Scientist: The target is an HD domain-containing protein from Methanomicrobiaceae: MREQDCIDLLRRAGCSEGVIAHCRAVRDLALTYATDPLVDRDLVEAGALLHDIGRGVTHDIHHAEVGAEMCRSFGLDEAIVAIVERHIGAGLTADECSLLNLTPRDCMPRRLEEKIVAHADNLVKGTRVITMEGRMLHAVALPRRQRKRICRLGQEMELFR

The starting minibinder is: NNLSPRMRALFERLAAKLQQHVDQMPDPAHVGLLVKALMHMFDVIEDNAERVKLTPEEHEELVDDLAAMVRGGATLDELRAEAERVLLQ

The predicted pose of the binder on its target:
Amino acid sequence: MREQDCIDLLRRAGCSEGVIAHCRAVRDLALTYATDPLVDRDLVEAGALLHDIGRGVTHDIHHAEVGAEMCRSFGLDEAIVAIVERHIGAGLTADECSLLNLTPRDCMPRRLEEKIVAHADNLVKGTRVITMEGRMLHAVALPRRQRKRICRLGQEMELFR
Amino acid sequence: NNLSPRMRALFERLAAKLQQHVDQMPDPAHVGLLVKALMHMFDVIEDNAERVKLTPEEHEELVDDLAAMVRGGATLDELRAEAERVLLQ
Repeated sequence: MREQDCIDLLRRAGCSEGVIAHCRAVRDLALTYATDPLVDRDLVEAGALLHDIGRGVTHDIHHAEVGAEMCRSFGLDEAIVAIVERHIGAGLTADECSLLNLTPRDCMPRRLEEKIVAHADNLVKGTRVITMEGRMLHAVALPRRQRKRICRLGQEMELFR
Repeated sequence: NNLSPRMRALFERLAAKLQQHVDQMPDPAHVGLLVKALMHMFDVIEDNAERVKLTPEEHEELVDDLAAMVRGGATLDELRAEAERVLLQ
């Protein structure tokens, strides 16, 4: 998908210009981690641009699940849907989703492209890139498993930069 | 898995205290060490909730002491050991 096609979908979904600007910032950072020759850079770009499409409907944690469903309804590749579905923090287990009143489905990033987008999203606040240390200070209220998962994802992604 | 309301409030208070130190630390290596030490404090507190007897103010004093140790050149191992010593006295 070309960038303009992704932006058009975000606008159709009801996303604000602020959300679109955030998604572009996440895409820019995500591509800096897409260095392995086996990474599908077009998938990383489209997944990063579309990751917050559910914010056209809701701003709470359901935006990932809602966004994945919107991407399916638009007929997008399941690889893009997986990125959108799995981008919250460093992923959520089915049990964690259940506790958060989401569909109890495993939303852990698996492919490198999925991990890249989730990690880049963790390091973008609005449109500003923050440090990993800053991200961890914003995570202090999360359960320990989630805090550690975010930290481990960041350590893993530094191997690709 | 979820933090109790009391523990969440403590952790937020300690992160705010650590942010005050971070704002005064120009060296990114010092910032990284101090954040890692705080995460270790959280692990120790979560694992030993019934044993840790510090007041919220005493937890904050520990953050201050760890920041001073970082400025003084302490290693991560020394920071972790001091946090454990104070928390588990």

Every structure and every effect on binding here is a computed prediction, and none is a measurement.

Does the swap V35N in the binder hurt or help binding?

Colleague: It is predicted to hurt badly. V35, on the binder's second helix, rests against the target's E133, and with asparagine there the binder has no reliable placement on the target. Valine probably suits the nonpolar stem of that glutamate, whereas a polar amide is costly to bury without hydrogen-bond partners. The starting design remains the parent.

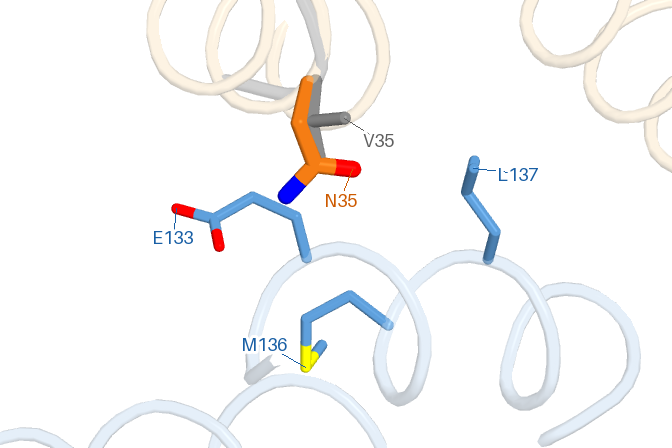
V35N laid onto the parent's pose, with the old side chain gray, the new one orange and target residues E133, M136 and L137 blue. Throughout, dashed lines are the polar contacts of just the one model drawn; some don't hold up in repeat predictions, and the text doesn't count them.

Scientist: Can I order the F11I mutant without worrying about losing binding?

Colleague: No, binding is expected to drop sharply. F11, on the binder's first helix, only grazes the target's V140 and R147, yet the mutant has no dependable binding position. Such light contacts don't explain so large a loss. The ring may support the binder's own helix packing in a way that the smaller, branched isoleucine cannot.

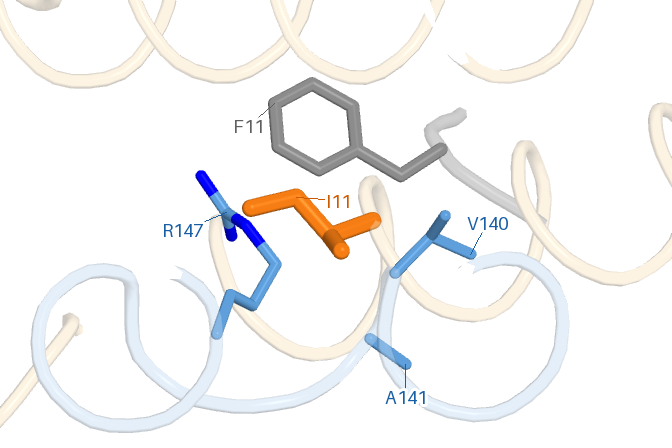
F11I beside target residues V140, A141 and R147.

Scientist: How does D47Y alter the way the binder recognises the target?

Colleague: Predicted recognition becomes far worse. D47, on the binder's second helix, forms a salt bridge with the target's R144, and with tyrosine the docking becomes uncertain. The swap removes a negative charge facing arginine and adds a bulky ring, and either could contribute.

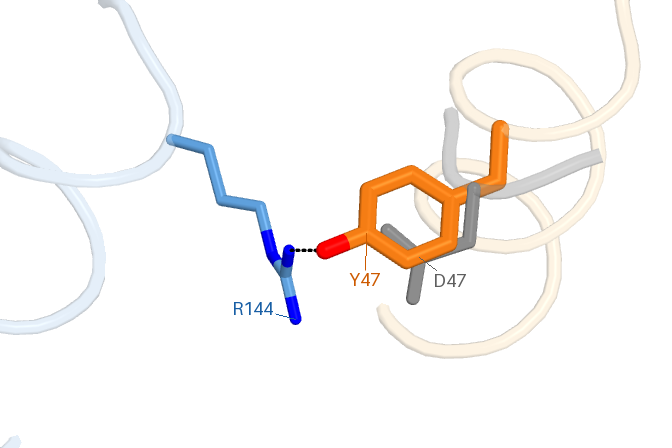
D47Y beside target residue R144.

Scientist: If you tried F11Y in the binder, what would you anticipate?

Colleague: A decline in predicted binding, though milder than with isoleucine. The parent's light touch on the target's V140 and R147 again gives way to an uncertain placement. Together, the two swaps suggest that an aromatic ring is useful here and that an added hydroxyl is unwelcome. F11 stays.

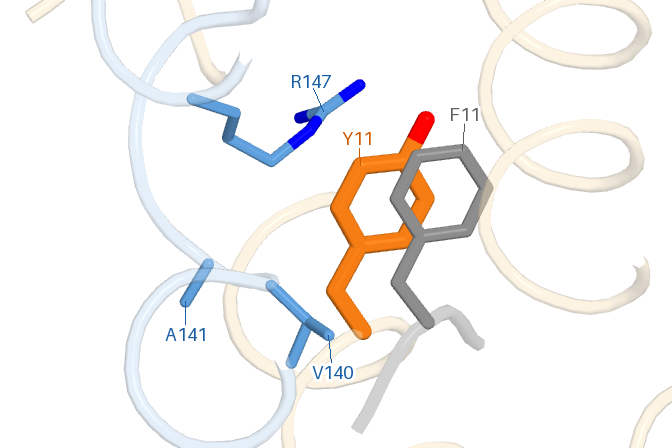
F11Y beside target residues V140, A141 and R147.

Scientist: Up, down or flat: how does G32R affect binding?

Colleague: Up, and by a large predicted margin. G32, on the binder's second helix, hardly reaches the target's E133, while arginine lies against it. The positive charge should suit that acidic neighbour, although the modelled contact is packing rather than a salt bridge. Replacing a flexible glycine may also steady the helix. This mutant becomes the parent.

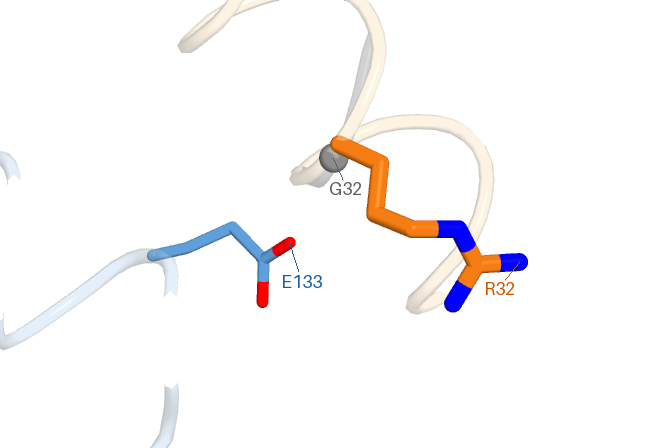
G32R beside target residue E133.

Scientist: Does the A15L mutant lose affinity for the target?

Colleague: Yes, it is predicted to lose a great deal. A15, on the binder's first helix, sits against the target's V140, and leucine leaves no convincing bound arrangement. Both side chains are nonpolar, so size is the likely problem: alanine allows a close approach that leucine would obstruct.

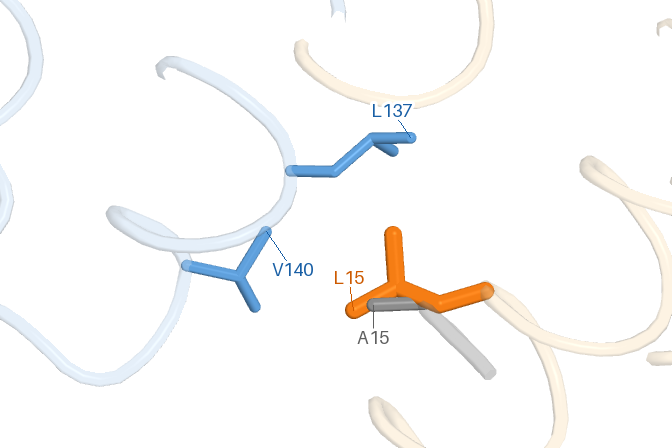
A15L beside target residues L137 and V140.

Scientist: Tell me whether N1R hurts or helps.

Colleague: Neither, according to the prediction. N1, in the loop that begins the binder, brushes the target's L99 and P143, and arginine brushes P143 and R144 instead. Trading one glancing contact for another at a probably mobile chain end seems to matter little. The parent keeps N1.

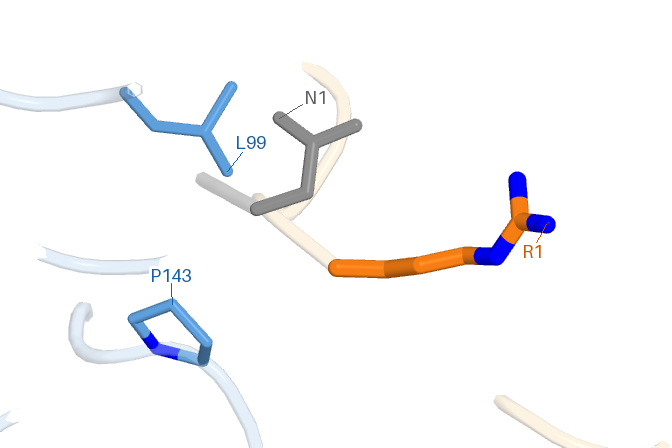
N1R beside target residues L99 and P143.

Scientist: Could I order E46W and count on keeping binding?

Colleague: No, predicted binding falls steeply. E46, on the binder's second helix, lies along the target's R144 and forms a salt bridge with R147. With tryptophan, the binder cannot be placed with any assurance. A large neutral ring cannot replace that charge pair, and it may also crowd the arginines.

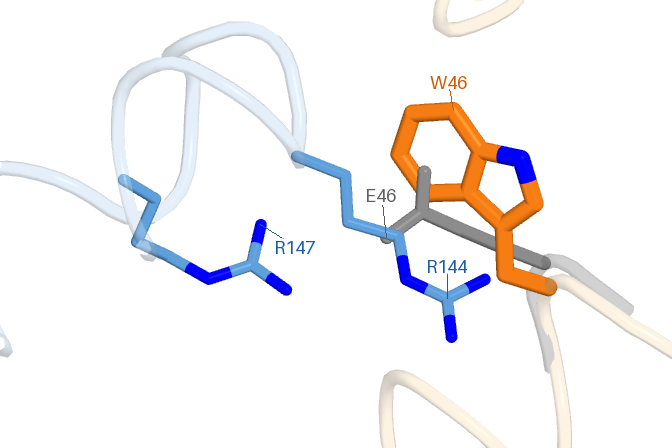
E46W beside target residues R144 and R147.

Scientist: What does M39V do to recognition of the target?

Colleague: Modelled recognition worsens greatly. M39, on the binder's second helix, nestles against the target's M136, while the valine mutant has no well-defined position on the target. Methionine is long and flexible, and valine probably falls short of the same surface. Its branching next to the backbone also suits a helix less well.

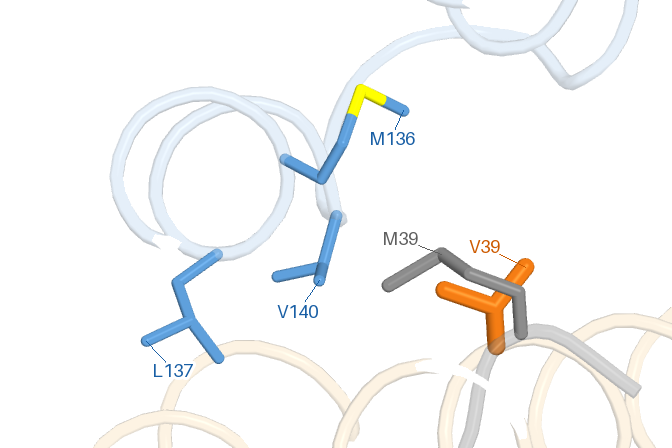
M39V beside target residues M136, L137 and V140.

Scientist: What outcome would you anticipate from F42L?

Colleague: A large improvement in predicted binding. F42, on the binder's second helix, presses against the target's V140, and leucine keeps that contact. Next door, the binder's D43 gains a salt bridge with the target's R147. A plausible reading is that the smaller side chain still covers the valine while letting the charged groups settle closer together. F42L joins G32R in the parent.

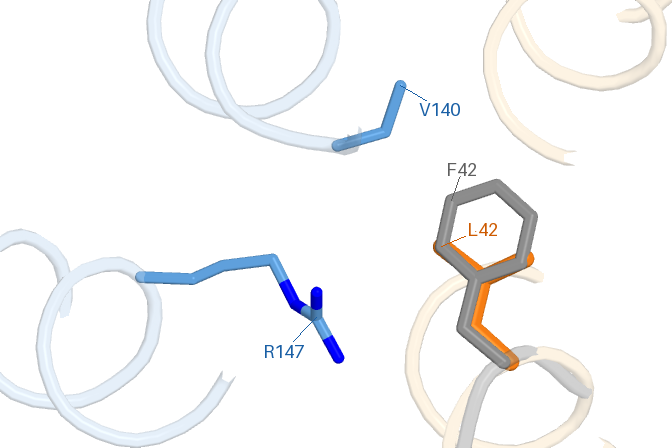
F42L beside target residues V140 and R147.

Scientist: Does binding go up, go down or stay flat with L18V?

Colleague: It is computed to go up. L18, on the binder's first helix, contacts the target's L137, and so does valine. The binder's A15 and Q19 now close in on L137 too, which suggests that a shorter side chain lets more of the helix reach the target. L18V is carried forward with G32R and F42L.

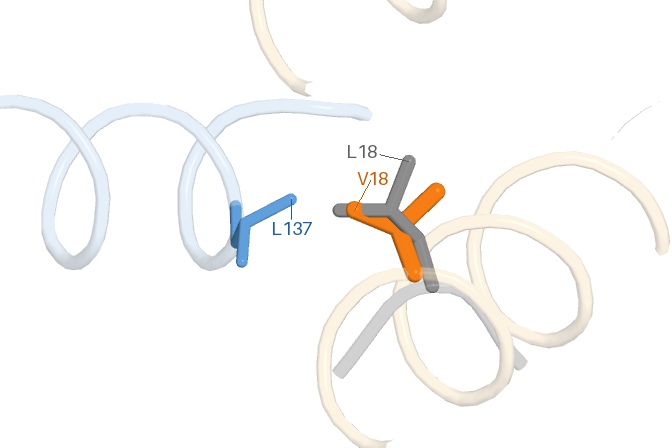
L18V beside target residue L137.

Scientist: Does L38S cost the binder any affinity?

Colleague: Yes, predicted affinity is lost. L38, on the binder's second helix, only skims the target's L137 and V140, and serine makes no lasting contact with the target. The binder's M39 picks up packing against both of those residues, but its A15 loses L137. Leucine may support the hydrophobic layer behind the interface, where a small polar residue would leave a gap. The parent keeps L38.

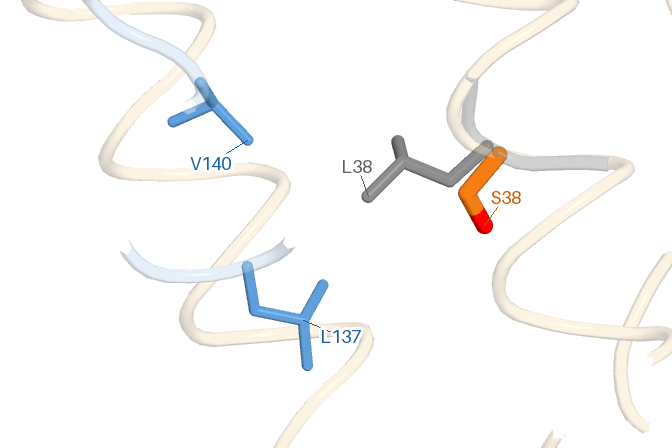
L38S beside target residues L137 and V140.

Scientist: Would E46P help binding or hurt it?

Colleague: It is expected to hurt severely. In the current parent, E46 lies against the target's R144 and forms salt bridges with both R144 and R147, whereas proline holds no stable target contact. On the first helix, the binder's E12 also loses the target's A141, and its A15 loses the target's L137. Proline may distort the second helix, but tryptophan also fares very poorly here, so the missing carboxylate is a likely common cause.

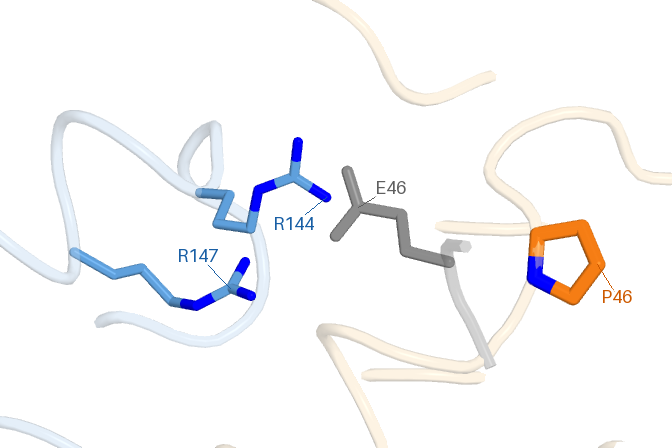
E46P beside target residues R144 and R147.

Scientist: Is D43A safe to order if I want to preserve binding?

Colleague: No, binding is predicted to drop. D43, on the binder's second helix, forms salt bridges with the target's R144, R147 and K148. Alanine merely rests against R144, and the binder's E46 loses its own bridge to that arginine. A small nonpolar contact appears to be a poor substitute for a negative charge in this basic patch.

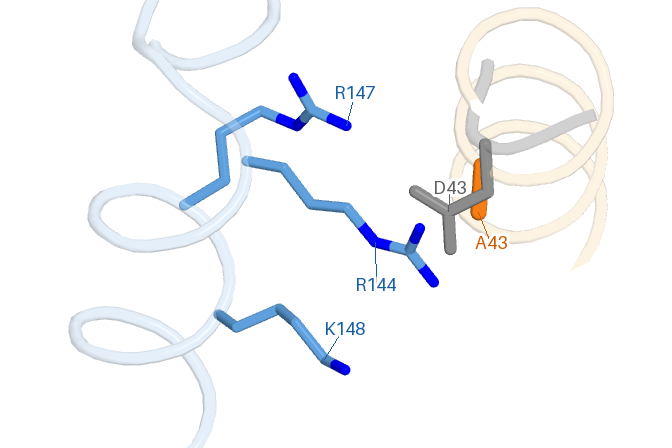
D43A beside target residues R144, R147 and K148.

Scientist: How does recognition change with D47S?

Colleague: It worsens in the prediction. The binder's salt bridge from D47 to the target's R144 becomes a hydrogen bond from serine. The binder's D43 gains packing against R144, and its E46 trades a salt bridge with that arginine for a hydrogen bond to the arginine's backbone. The binder's A15 and Q19 also lose the target's L137. Serine and tyrosine both remove the charge and both do worse, so the charge probably matters, with the small serine being easier to accommodate.

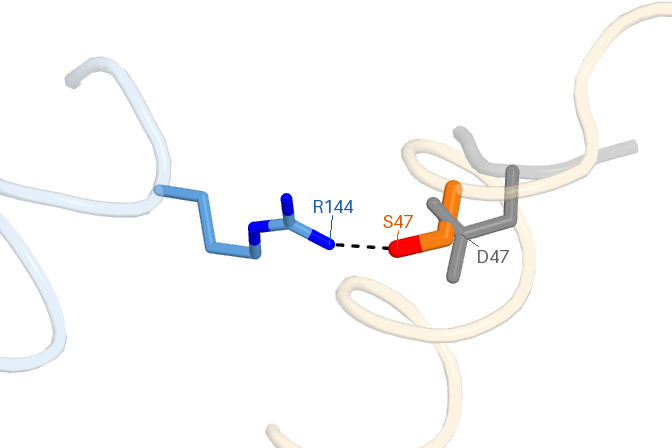
D47S beside target residue R144.

Scientist: What would you expect if the binder carried N1M?

Colleague: Essentially no change in predicted binding. In this parent N1 leans on the target's L99, while methionine only grazes the target's P143. The L99 contact therefore seems dispensable, and the more hydrophobic side chain finds little to hold. The swap is not kept.

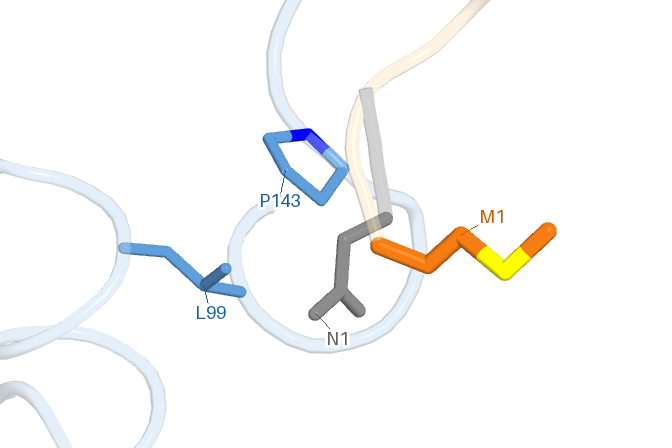
N1M beside target residues L99 and P143.

Scientist: And N1E: up, down or flat?

Colleague: Flat, as computed. The binder gives up the contact between N1 and the target's L99, and glutamate forms a salt bridge with the target's R145. A charge pair at a flexible, exposed end may gain little over contact with water, which would fit the similar results with arginine and methionine. The parent is unchanged.

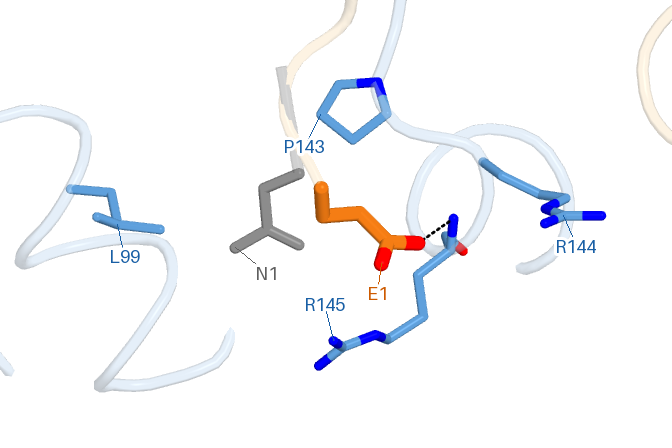
N1E beside target residues L99, P143, R144 and R145.

Scientist: Which design ranks best overall?

Colleague: G32R+F42L+L18V, which is predicted to bind far better than the start and has a confidently modelled interface. Its sequence is: NNLSPRMRALFERLAAKVQQHVDQMPDPAHVRLLVKALMHMLDVIEDNAERVKLTPEEHEELVDDLAAMVRGGATLDELRAEAERVLLQ

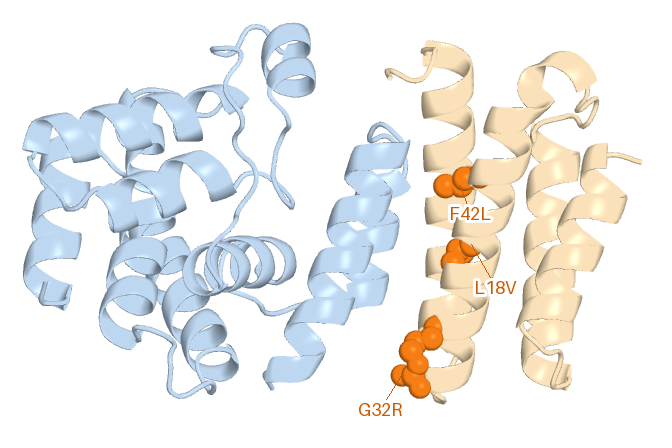
The whole final complex, with the target pale blue, the binder pale orange and the side chains changed by G32R+F42L+L18V as orange spheres.

Scientist: So what does this target want from a binder?

Colleague: The predictions favor a closely fitted nonpolar face next to an acidic cluster. The target's M136, L137 and V140 are covered by the binder's F11, A15, V18, V35, M39 and L42, with L38 probably supporting them. The preferred size depends on the position: alanine over leucine at 15, valine over leucine at 18 and leucine over phenylalanine at 42, but the long methionine at 39 and phenylalanine at 11. Beside the target's E133, they favor arginine at binder position 32 and valine at 35.

The target's R144, R147 and K148 call for negative charge, supplied by the binder's D43, E46 and D47. Binder position 1 tolerates positive, negative and nonpolar side chains without any clear benefit. The changes to avoid, by these predictions, are removing any of those three acids, putting polar residues at 35 or 38, adding bulk at 15, shortening 39, and replacing or hydroxylating the ring at 11.